# Mutating a minibinder against a putative glutamine amidotransferase

The starting design is a 65-residue minibinder that rests its first and third helices against a surface made mostly of loops on a putative glutamine amidotransferase from Acetomicrobium.

Target: MKPLIGVSCAWSVETWSSDESQDGYLYVGKEYVDAVLDSGGVPFVLPIVSNEEILKAVAMDIVSVIDGLLLSGGGSVEGMPSKPTRPTLIEQQPIRYQFEKELLLHAREKGMPIFGICRGCQMIAEVFGGKMNYSCFLQGHRQKEPGDRPTHSIKIMDNTKASQVVQVDSMMVNSFHVQCIDFVPEGFVASGISDDGVIEMIESAVDPFVWGTQFHPEEMRLSCELAKRIIDFFIKKAKTYKESR

Starting binder: RYPRETFRELSDEAYDYYQGESPYSKDEAADIIRDNLRRYYGFADVDLDDYDADDVVDYALYVDR

Predicted structure:
Amino acid sequence: MKPLIGVSCAWSVETWSSDESQDGYLYVGKEYVDAVLDSGGVPFVLPIVSNEEILKAVAMDIVSVIDGLLLSGGGSVEGMPSKPTRPTLIEQQPIRYQFEKELLLHAREKGMPIFGICRGCQMIAEVFGGKMNYSCFLQGHRQKEPGDRPTHSIKIMDNTKASQVVQVDSMMVNSFHVQCIDFVPEGFVASGISDDGVIEMIESAVDPFVWGTQFHPEEMRLSCELAKRIIDFFIKKAKTYKESR
Amino acid sequence: RYPRETFRELSDEAYDYYQGESPYSKDEAADIIRDNLRRYYGFADVDLDDYDADDVVDYALYVDR
């Protein structure tokens, strides 16, 4: 039976018009859903729970039924921030941040496979003790080309899960980010690094399996075999987890 | 038009500014961003003129990830 993959989403309070919007929207890019499908998983789009009294319990219940956790990228700033100044990850999407943190902590405790893409990769790093660089855009990293077109090279570090999966010393990837990981948390390694020194892939040094990409393999999955392999590997890990429990 | 496209346009404009590719000065870009934030993103009760152009352009960079 195919593994059930929880896919995180964003919360938007954007309005459709100047008149009003009462409730906002939960949303996720379609490419995340299709990437899970194309790699043999069953996508399960997760809610965001903002009620602090129940969010931990709901995250725990969700983790009890899924076989893998995919933290999606993207999203827009949430709600009504008090000041329009350069926001950190939690300040950008505070409601999403708090729920994704609980999902990550419970999934890690269960030994569940975790994959983070773009913002999801940054969330993994931050939640487990790494640190963000909020000036990465000064080095570029936000391509104008469509997401299925890779635009820059990353080096794949030897003796990593990444190197075993892609079996090349370097690969071309897309780039759609303004912030990046400054350093990885203890227990993690940087497994892909761009020519200008940006951390583009991270992985847990030991089990349980946790993997993150700063680039978007879901957007390249049809045009780049190596991007597809990365997603396939995560789904394979989720299937093993499903079969072991 | 959809608000997410407006967020992307704002973020792209801020990025172009930092790459030296914007046709606007920072003050002009900031004014465009303030107007859009007031109209479409729930900043109607925030006095966006109290924030300098640097803060506003930086914020716009991060509105659409």
């Amino acid at each position: 039976m195919k593994p059930l993959i929880g896919v995180s989403c964003a919360w938007s309070v954007e309005t459709w018009s100047s008149d009003e919007s009462q409730d906002g929207y939960l949303y996720v890019g379609k490419e995340y859903v299709d990437a899970v499908l194309d790699s043999g998983g069953v996508p399960f789009v997760l809610p965001i729970v903002s009620n602090e009294e129940i969010l931990k319990a709901v995250a725990m219940d969700i983790v009890s039924v899924i076989d893998g956790l995919l933290l999606s990228g993207g999203g827009s700033v949430e709600g009504m921030p008090s000041k329009p100044t350069r926001p950190t990850l939690i300040e950008q999407q505070p409601i999403r941040y708090q729920f994704e943190k609980e999902l990550l902590l419970h999934a890690r405790e269960k030994g569940m496979p975790i994959f983070g893409i773009c913002r999801g990769c940054q969330m993994i790093a931050e939640v487990f003790g790494g640190k963000m660089n909020y000036s990465c855009f000064l080095q570029g990293h936000r391509q104008k080309e469509p997401g299925d077109r890779p635009t820059h090279s990353i080096k794949i570090m030897d003796n990593t899960k990444a190197s075993q999966v892609v079996q090349v010393d370097s690969m071309m990837v897309n780039s759609f980010h303004v912030q990046c990981i400054d350093f990885v948390p203890e227990g993690f390694v940087a497994s892909g690094i761009s020519d200008d020194g940006v951390i583009e892939m991270i992985e847990s040094a030991v089990d349980p399996f946790v993997w993150g990409t700063q680039f978007h393999p879901e957007e390249m999955r049809l045009s780049c075999e190596l991007a597809k392999r990365i997603i396939d590997f995560f789904i394979k890990k989720a299937k093993t987890y499903k079969e072991s429990r | 038009r959809y608000p997410r496209e407006t967020f992307r346009e704002l973020s792209d404009e801020a990025y172009d500014y930092y790459q030296g590719e914007s046709p606007y000065s920072k003050d002009e870009a900031a004014d465009i961003i303030r107007d859009n934030l007031r109209r479409y993103y729930g900043f109607a009760d925030v006095d966006l003129d109290d924030y300098d152009a640097d803060d506003v352009v930086d914020y716009a960079l991060y509105v659409d990830r």

Helix 1 runs from target Glu14 and Trp16 toward target Phe137, Arg142 and Lys144. Helix 3 lies against target Val77, Arg86, Pro87 and Val178. All structures and binding effects here are computed predictions, so experiments might show something different.

Each variant is made from the best binder so far, called the incumbent, and compared with it.

## 1. Glu21Arg

Problem: How does Glu21Arg compare with the starting design in affinity?

Solution: The two are predicted to match closely. Binder Glu21, in a loop, only grazes target Lys144. Arginine puts a like charge near that lysine, apparently at little cost in so peripheral a position. The starting design remains the incumbent.

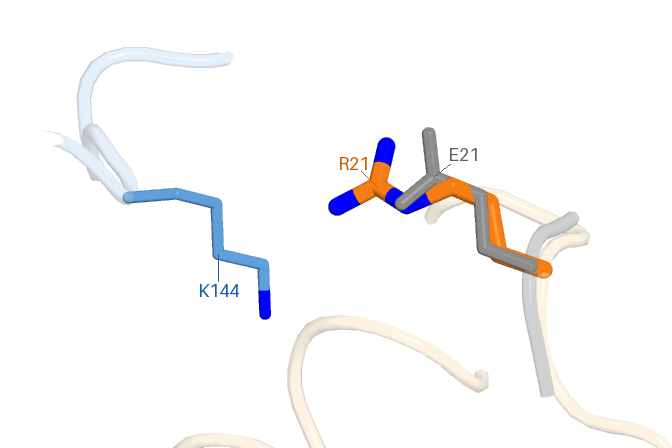
Glu21Arg beside target Lys144, with the old side chain gray, the new one orange and target residues blue. Only one of the repeated predictions is pictured each time, with dashes for its possible hydrogen bonds; the text counts only contacts that most of the models share.

## 2. Arg4Leu

Problem: Does Arg4Leu lose or gain affinity?

Solution: Neither gain nor loss is predicted. In helix 1, binder Arg4 packs against and hydrogen-bonds to target Tyr27, while its backbone bonds to target Glu14. Leucine retains only a faint touch on that glutamate, suggesting that the lost contacts contribute little on balance. The mutation is not kept.

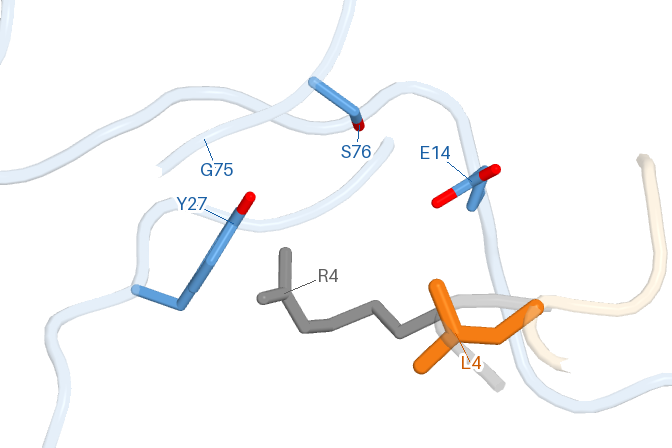
Arg4Leu with target Glu14, Tyr27, Gly75 and Ser76.

## 3. Tyr62Gln

Problem: Is Tyr62Gln a gain-of-affinity mutation?

Solution: No, it reduces predicted affinity. Binder Tyr62, in helix 3, lies against target Arg86, Pro87, Val178 and Gln179 and hydrogen-bonds to the backbone of target Tyr134. The variant cannot be placed reliably, so its contacts are unknown. Glutamine probably cannot replace the ring's broad packing surface, and tyrosine stays.

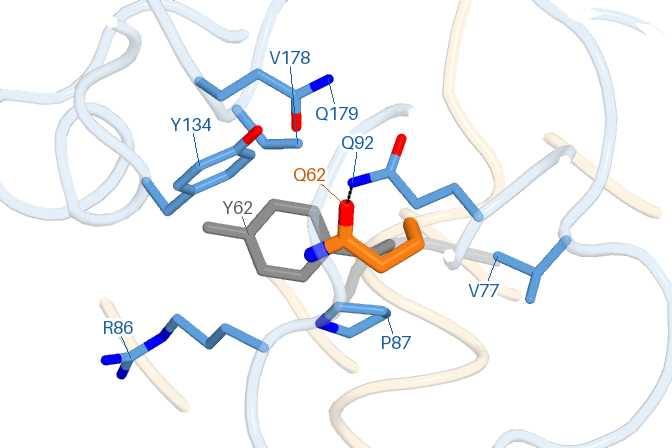
Tyr62Gln among target Arg86, Pro87, Tyr134, Val178 and Gln179.

## 4. Phe7Val

Problem: Would Phe7Val outcompete the incumbent for the target?

Solution: No, it is expected to lose. Binder Phe7 reaches from helix 1 to target Glu14, Ser76 and Val77. No dependable bound arrangement emerges with valine, which may be too short to span these two target loops and is also less favorable in a helix. Phenylalanine stays.

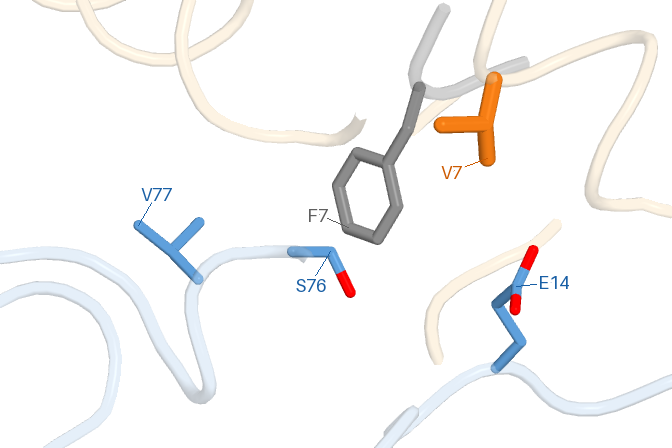
Phe7Val with target Glu14, Ser76 and Val77.

## 5. Tyr2Ile

Problem: How does Tyr2Ile compare with the incumbent?

Solution: Its predicted affinity falls short. Binder Tyr2, in the opening loop, merely brushes target Trp16, and the position of the isoleucine variant on the target is uncertain. So light a contact does not explain the loss. The mutation is dropped.

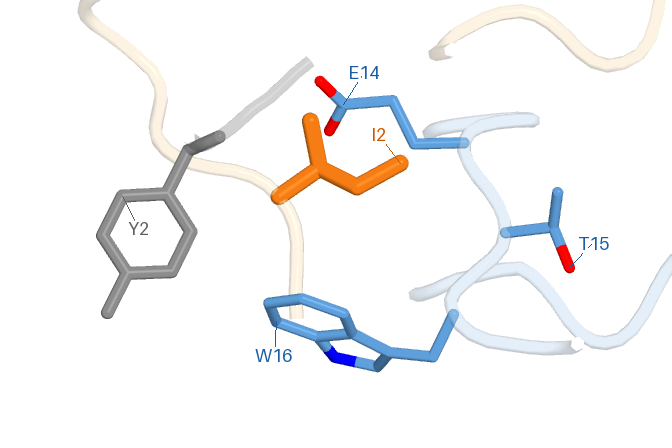
Tyr2Ile near target Glu14, Thr15 and Trp16.

## 6. Ser11Gln

Problem: Does Ser11Gln lose or gain affinity?

Solution: Computed affinity stays about level. Binder Ser11, in helix 1, hydrogen-bonds to target Arg142, and glutamine keeps such a bond while adding packing. Elsewhere, binder Arg65 gains a hydrogen bond to target His216 and a salt bridge to target Glu219. However, binder Arg8 nears the like charge of target Arg142, and binder Pro3 and Arg4 lose some packing. These shifts may cancel, and the incumbent stands.

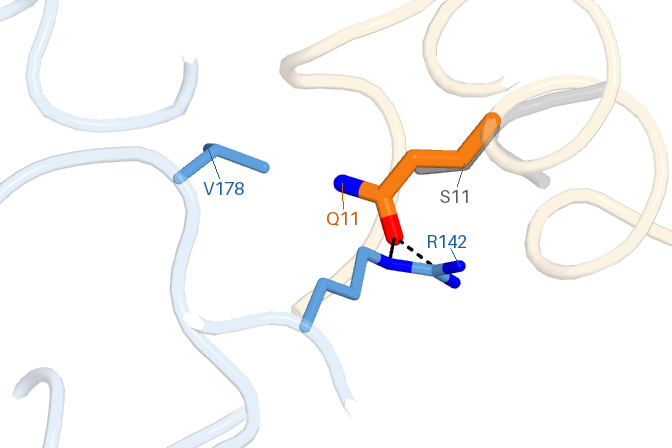
Ser11Gln with target Arg142 and Val178.

## 7. Arg65Asn

Problem: Is Arg65Asn a gain-of-affinity mutation?

Solution: Yes, predicted affinity improves. The binder's terminal arginine rests on target Gly74 but sits near the positive charge of target Arg119. Asparagine keeps the glycine contact and adds a hydrogen bond to target Gln92 and a backbone-to-backbone bond with target Gly75. Relief of repulsion and the new bonds plausibly both help. Arg65Asn is carried forward.

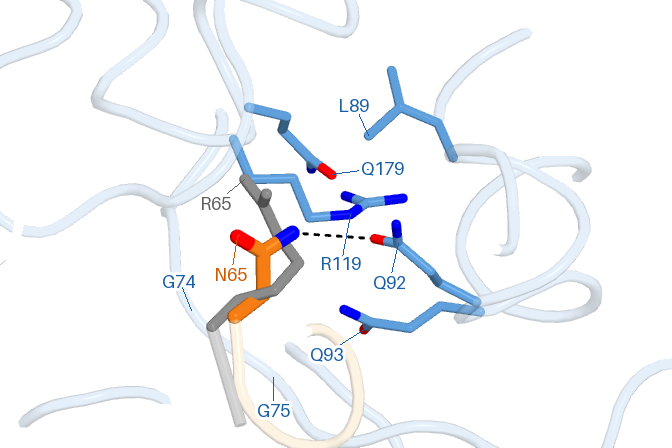
Arg65Asn among target Gly74, Gly75, Gln92 and Arg119.

## 8. Asp64Glu

Problem: Would Asp64Glu outcompete the incumbent?

Solution: Yes, it is predicted to win. Binder Asp64, in the closing loop, hydrogen-bonds to target Ser76. Glutamate preserves the charge and the bond and also packs against the serine, probably thanks to its extra methylene. Binder Phe7 gains contact with target Val13, and binder Tyr59 with target Pro84. Asp64Glu joins the incumbent.

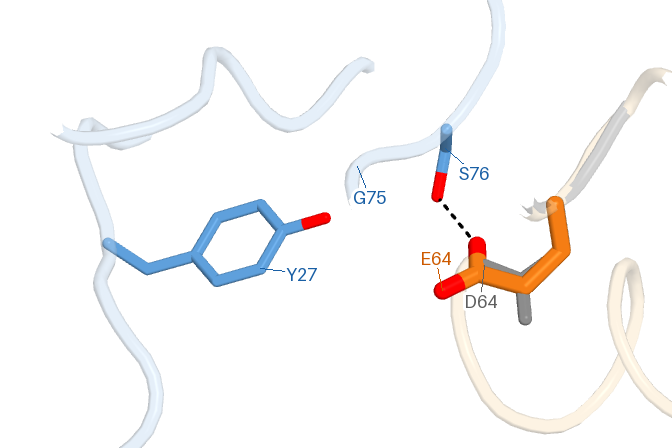
Asp64Glu with target Tyr27, Gly75 and Ser76.

## 9. Arg8Tyr

Problem: How does Arg8Tyr measure up to the incumbent?

Solution: It falls far short in predicted affinity. At this helix 1 position, both residues only skim target Arg142, so local contacts do not account for the drop. Binder Tyr2 loses its packing against target Glu14, as do binder Pro3 and Phe7 against target Val13, which may signal a shifted helix. Arginine stays.

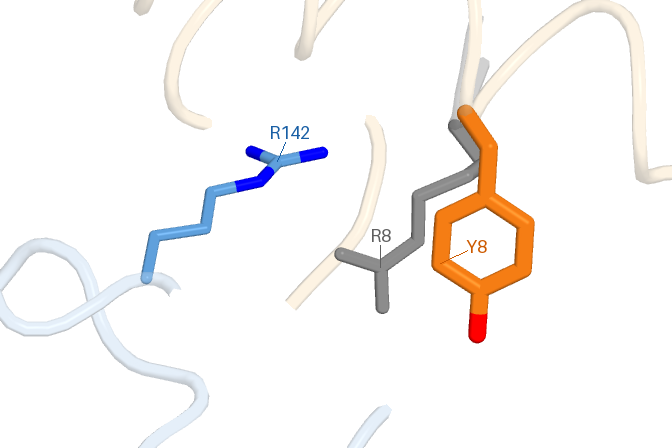
Arg8Tyr beside target Arg142.

## 10. Tyr40Arg

Problem: Does Tyr40Arg lose or gain affinity?

Solution: It is predicted to lose affinity. Binder Tyr40, in a loop, lightly touches target Val13, whereas arginine finds no lasting partner. Contacts rearrange elsewhere: binder Pro3 and Phe7 leave target Val13, while binder Arg4 and Phe7 pick up target Glu14. The tyrosine may help position the binder indirectly, and it is retained.

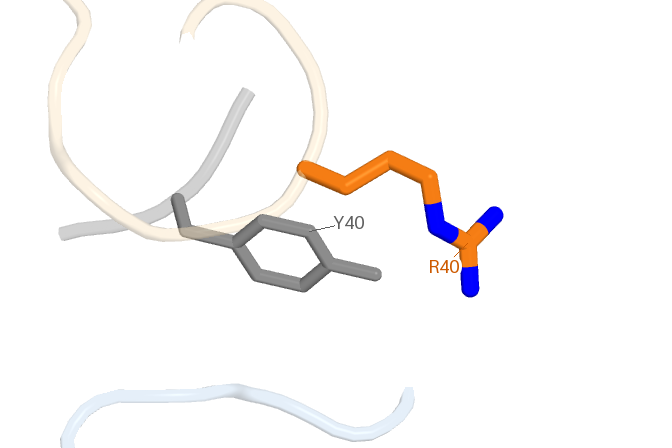
Tyr40Arg with the old binder laid onto the new pose and no target residue close enough to draw.

## 11. Asp55Glu

Problem: Is Asp55Glu a gain-of-affinity mutation?

Solution: No, modelled affinity declines. Binder Asp55, in helix 3, sits at the fringe of target Pro84 and Thr85, and the longer glutamate packs against the threonine. The contacts leave the loss unexplained, a reminder that added packing need not help. Aspartate stays.

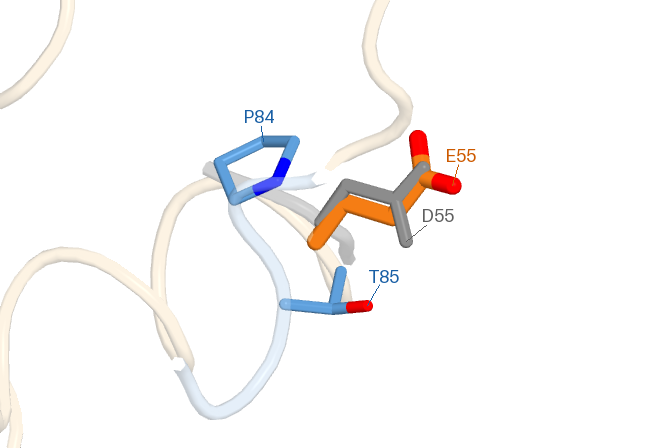
Asp55Glu with target Pro84 and Thr85.

## 12. Tyr15Ile, Asp58Leu and Leu61Tyr

Problem: Would a variant combining Tyr15Ile, Asp58Leu and Leu61Tyr outcompete the incumbent?

Solution: No, it is expected to lose by a wide margin. In helix 1, binder Tyr15 lies against target Phe137, Gly140 and Arg142. In helix 3, binder Asp58 forms a salt bridge with target Arg86, and binder Leu61 also meets target Phe137.

The variant has no trustworthy placement. Removing a ring, deleting a charge and crowding the target's phenylalanine could each hurt, but their effects cannot be separated. None is kept.

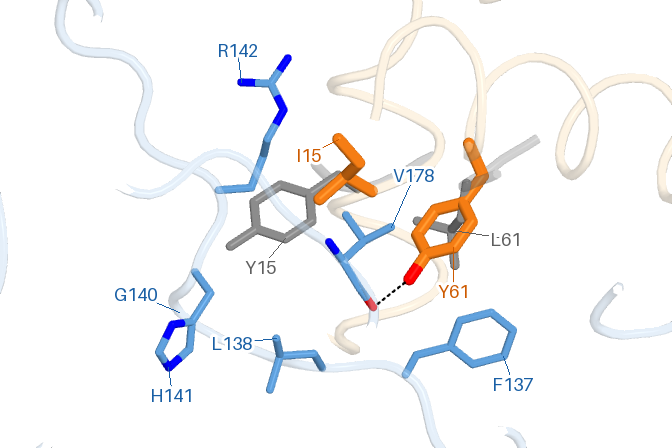
Tyr15Ile and Leu61Tyr around target Phe137, Gly140, Arg142 and Val178.

## 13. Phe7Thr

Problem: How does Phe7Thr compare with the incumbent?

Solution: It trails in predicted affinity. Binder Phe7 now packs against target Val13, Ser76 and Val77, while threonine scarcely reaches the serine. Binder Pro3 also loses target Val13, and binder Phe43 loses target Val77. Together with Phe7Val, this suggests that small, beta-branched side chains suit the site poorly, whether polar or not. The incumbent stands.

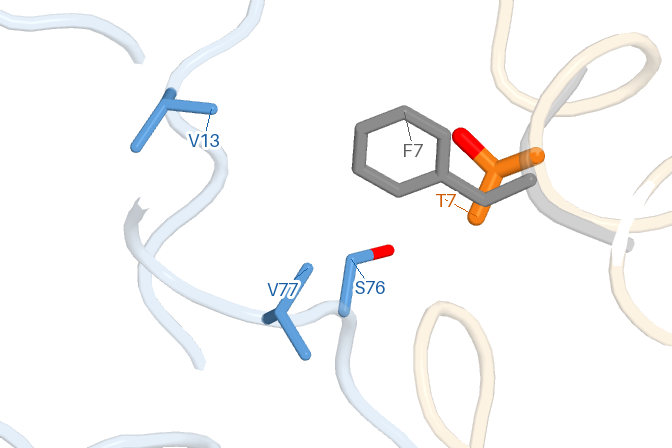
Phe7Thr with target Val13, Ser76 and Val77.

## 14. Tyr41Lys

Problem: Does Tyr41Lys lose or gain affinity?

Solution: It is predicted to gain. Binder Tyr41, in a loop, rests on target Ser21. Lysine instead hydrogen-bonds to the backbone of target Gln22, and its own backbone bonds to target Glu14. That glutamate also gains packing from binder Tyr40 and a backbone bond from binder Gly42, although binder Pro3 and Phe7 leave target Val13. A slender, flexible side chain may let the loop settle more snugly. Tyr41Lys is carried forward.

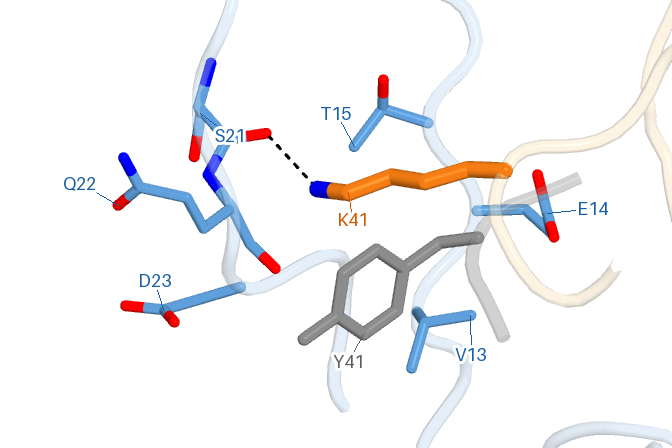
Tyr41Lys among target Val13, Glu14, Ser21 and Gln22.

## 15. Tyr15Arg

Problem: Is Tyr15Arg a gain-of-affinity mutation?

Solution: No, predicted affinity drops sharply. Arginine still packs against target Arg142 and bonds to its backbone, but gives up the tyrosine's contacts with target Phe137 and Gly140. It also lies against the like-charged target Lys144, and binder Gln19 loses its bond to the backbone of target Phe137. Lost aromatic packing and repulsion are likely causes. Tyrosine stays.

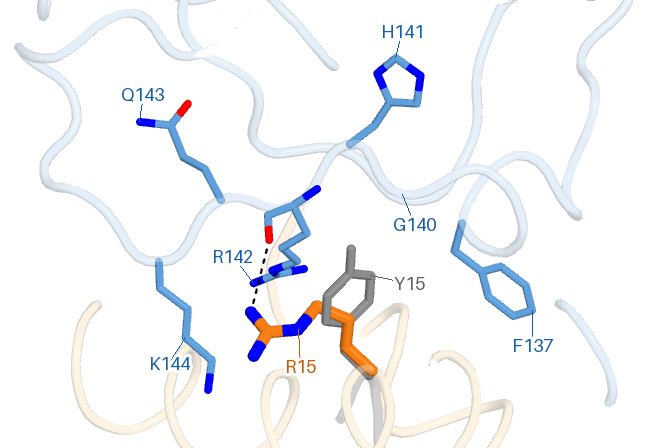
Tyr15Arg with target Phe137, Gly140, Arg142 and Lys144.

## 16. Tyr2Ser, Tyr51Phe and Tyr59Phe

Problem: Would a variant combining Tyr2Ser, Tyr51Phe and Tyr59Phe outcompete the incumbent?

Solution: Yes, it is expected to. Binder Ser2 keeps the contact with target Trp16, and binder Phe51, in a loop, still meets target Met80 and Pro84. In helix 3, binder Phe59 gives up a hydrogen bond to the backbone of target Gly79 but retains target Val77, Met80, Pro81, Pro84 and Pro87. Binder Tyr15, Lys41 and Asp58 gain contacts too.

Rings without hydroxyls may better suit this nonpolar patch, though no single mutation can be credited. All three are kept.

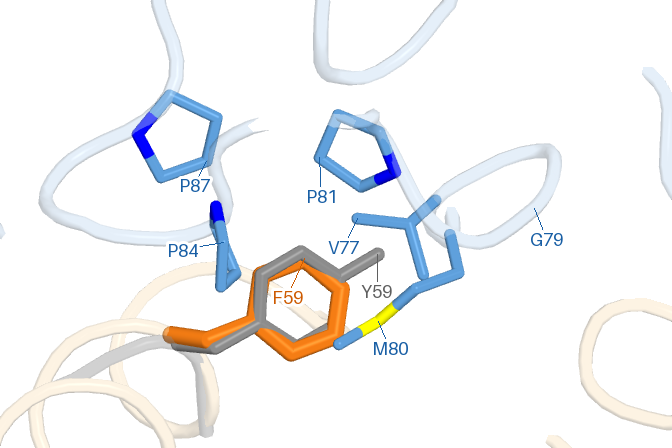
Tyr59Phe among target Val77, Gly79, Met80, Pro81, Pro84 and Pro87.

## The resulting design

Variant 16 is the best overall and is predicted to bind far better than the start. It carries Tyr2Ser, Tyr41Lys, Tyr51Phe, Tyr59Phe, Asp64Glu and Arg65Asn.

Final binder: RSPRETFRELSDEAYDYYQGESPYSKDEAADIIRDNLRRYKGFADVDLDDFDADDVVDFALYVEN

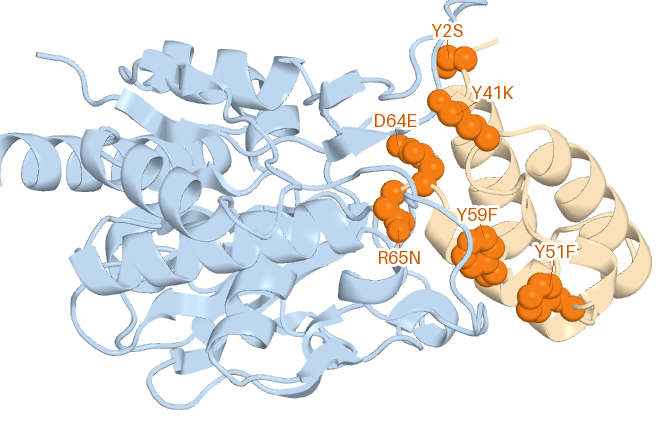
The final complex, with the target pale blue, the binder pale orange and side chains that differ from the start as orange spheres.

## What this target wants

The predictions favor aromatic anchors: binder Phe7 against target Ser76, binder Tyr15 across target Phe137 and Arg142, and binder Tyr62 against target Arg86, Pro87 and Val178. Binder Phe51 and Phe59 cover the patch around target Met80 and Pro84, though they are tested only in combination.

Binder Asp12, Asp16 and Asp58 pair with target Arg142, Lys144 and Arg86, respectively, so acids appear suitable there, although none is tested alone. In the binder's loops, the predictions favor hydrogen-bonding residues: lysine at 41, glutamate at 64 and neutral asparagine at 65.

They disfavor shrinking the anchors or placing arginine at binder positions 15 and 65, near positive target residues. They also caution against treating light contacts as free to change, since Tyr2Ile, Arg8Tyr, Tyr40Arg and Asp55Glu all lower predicted affinity.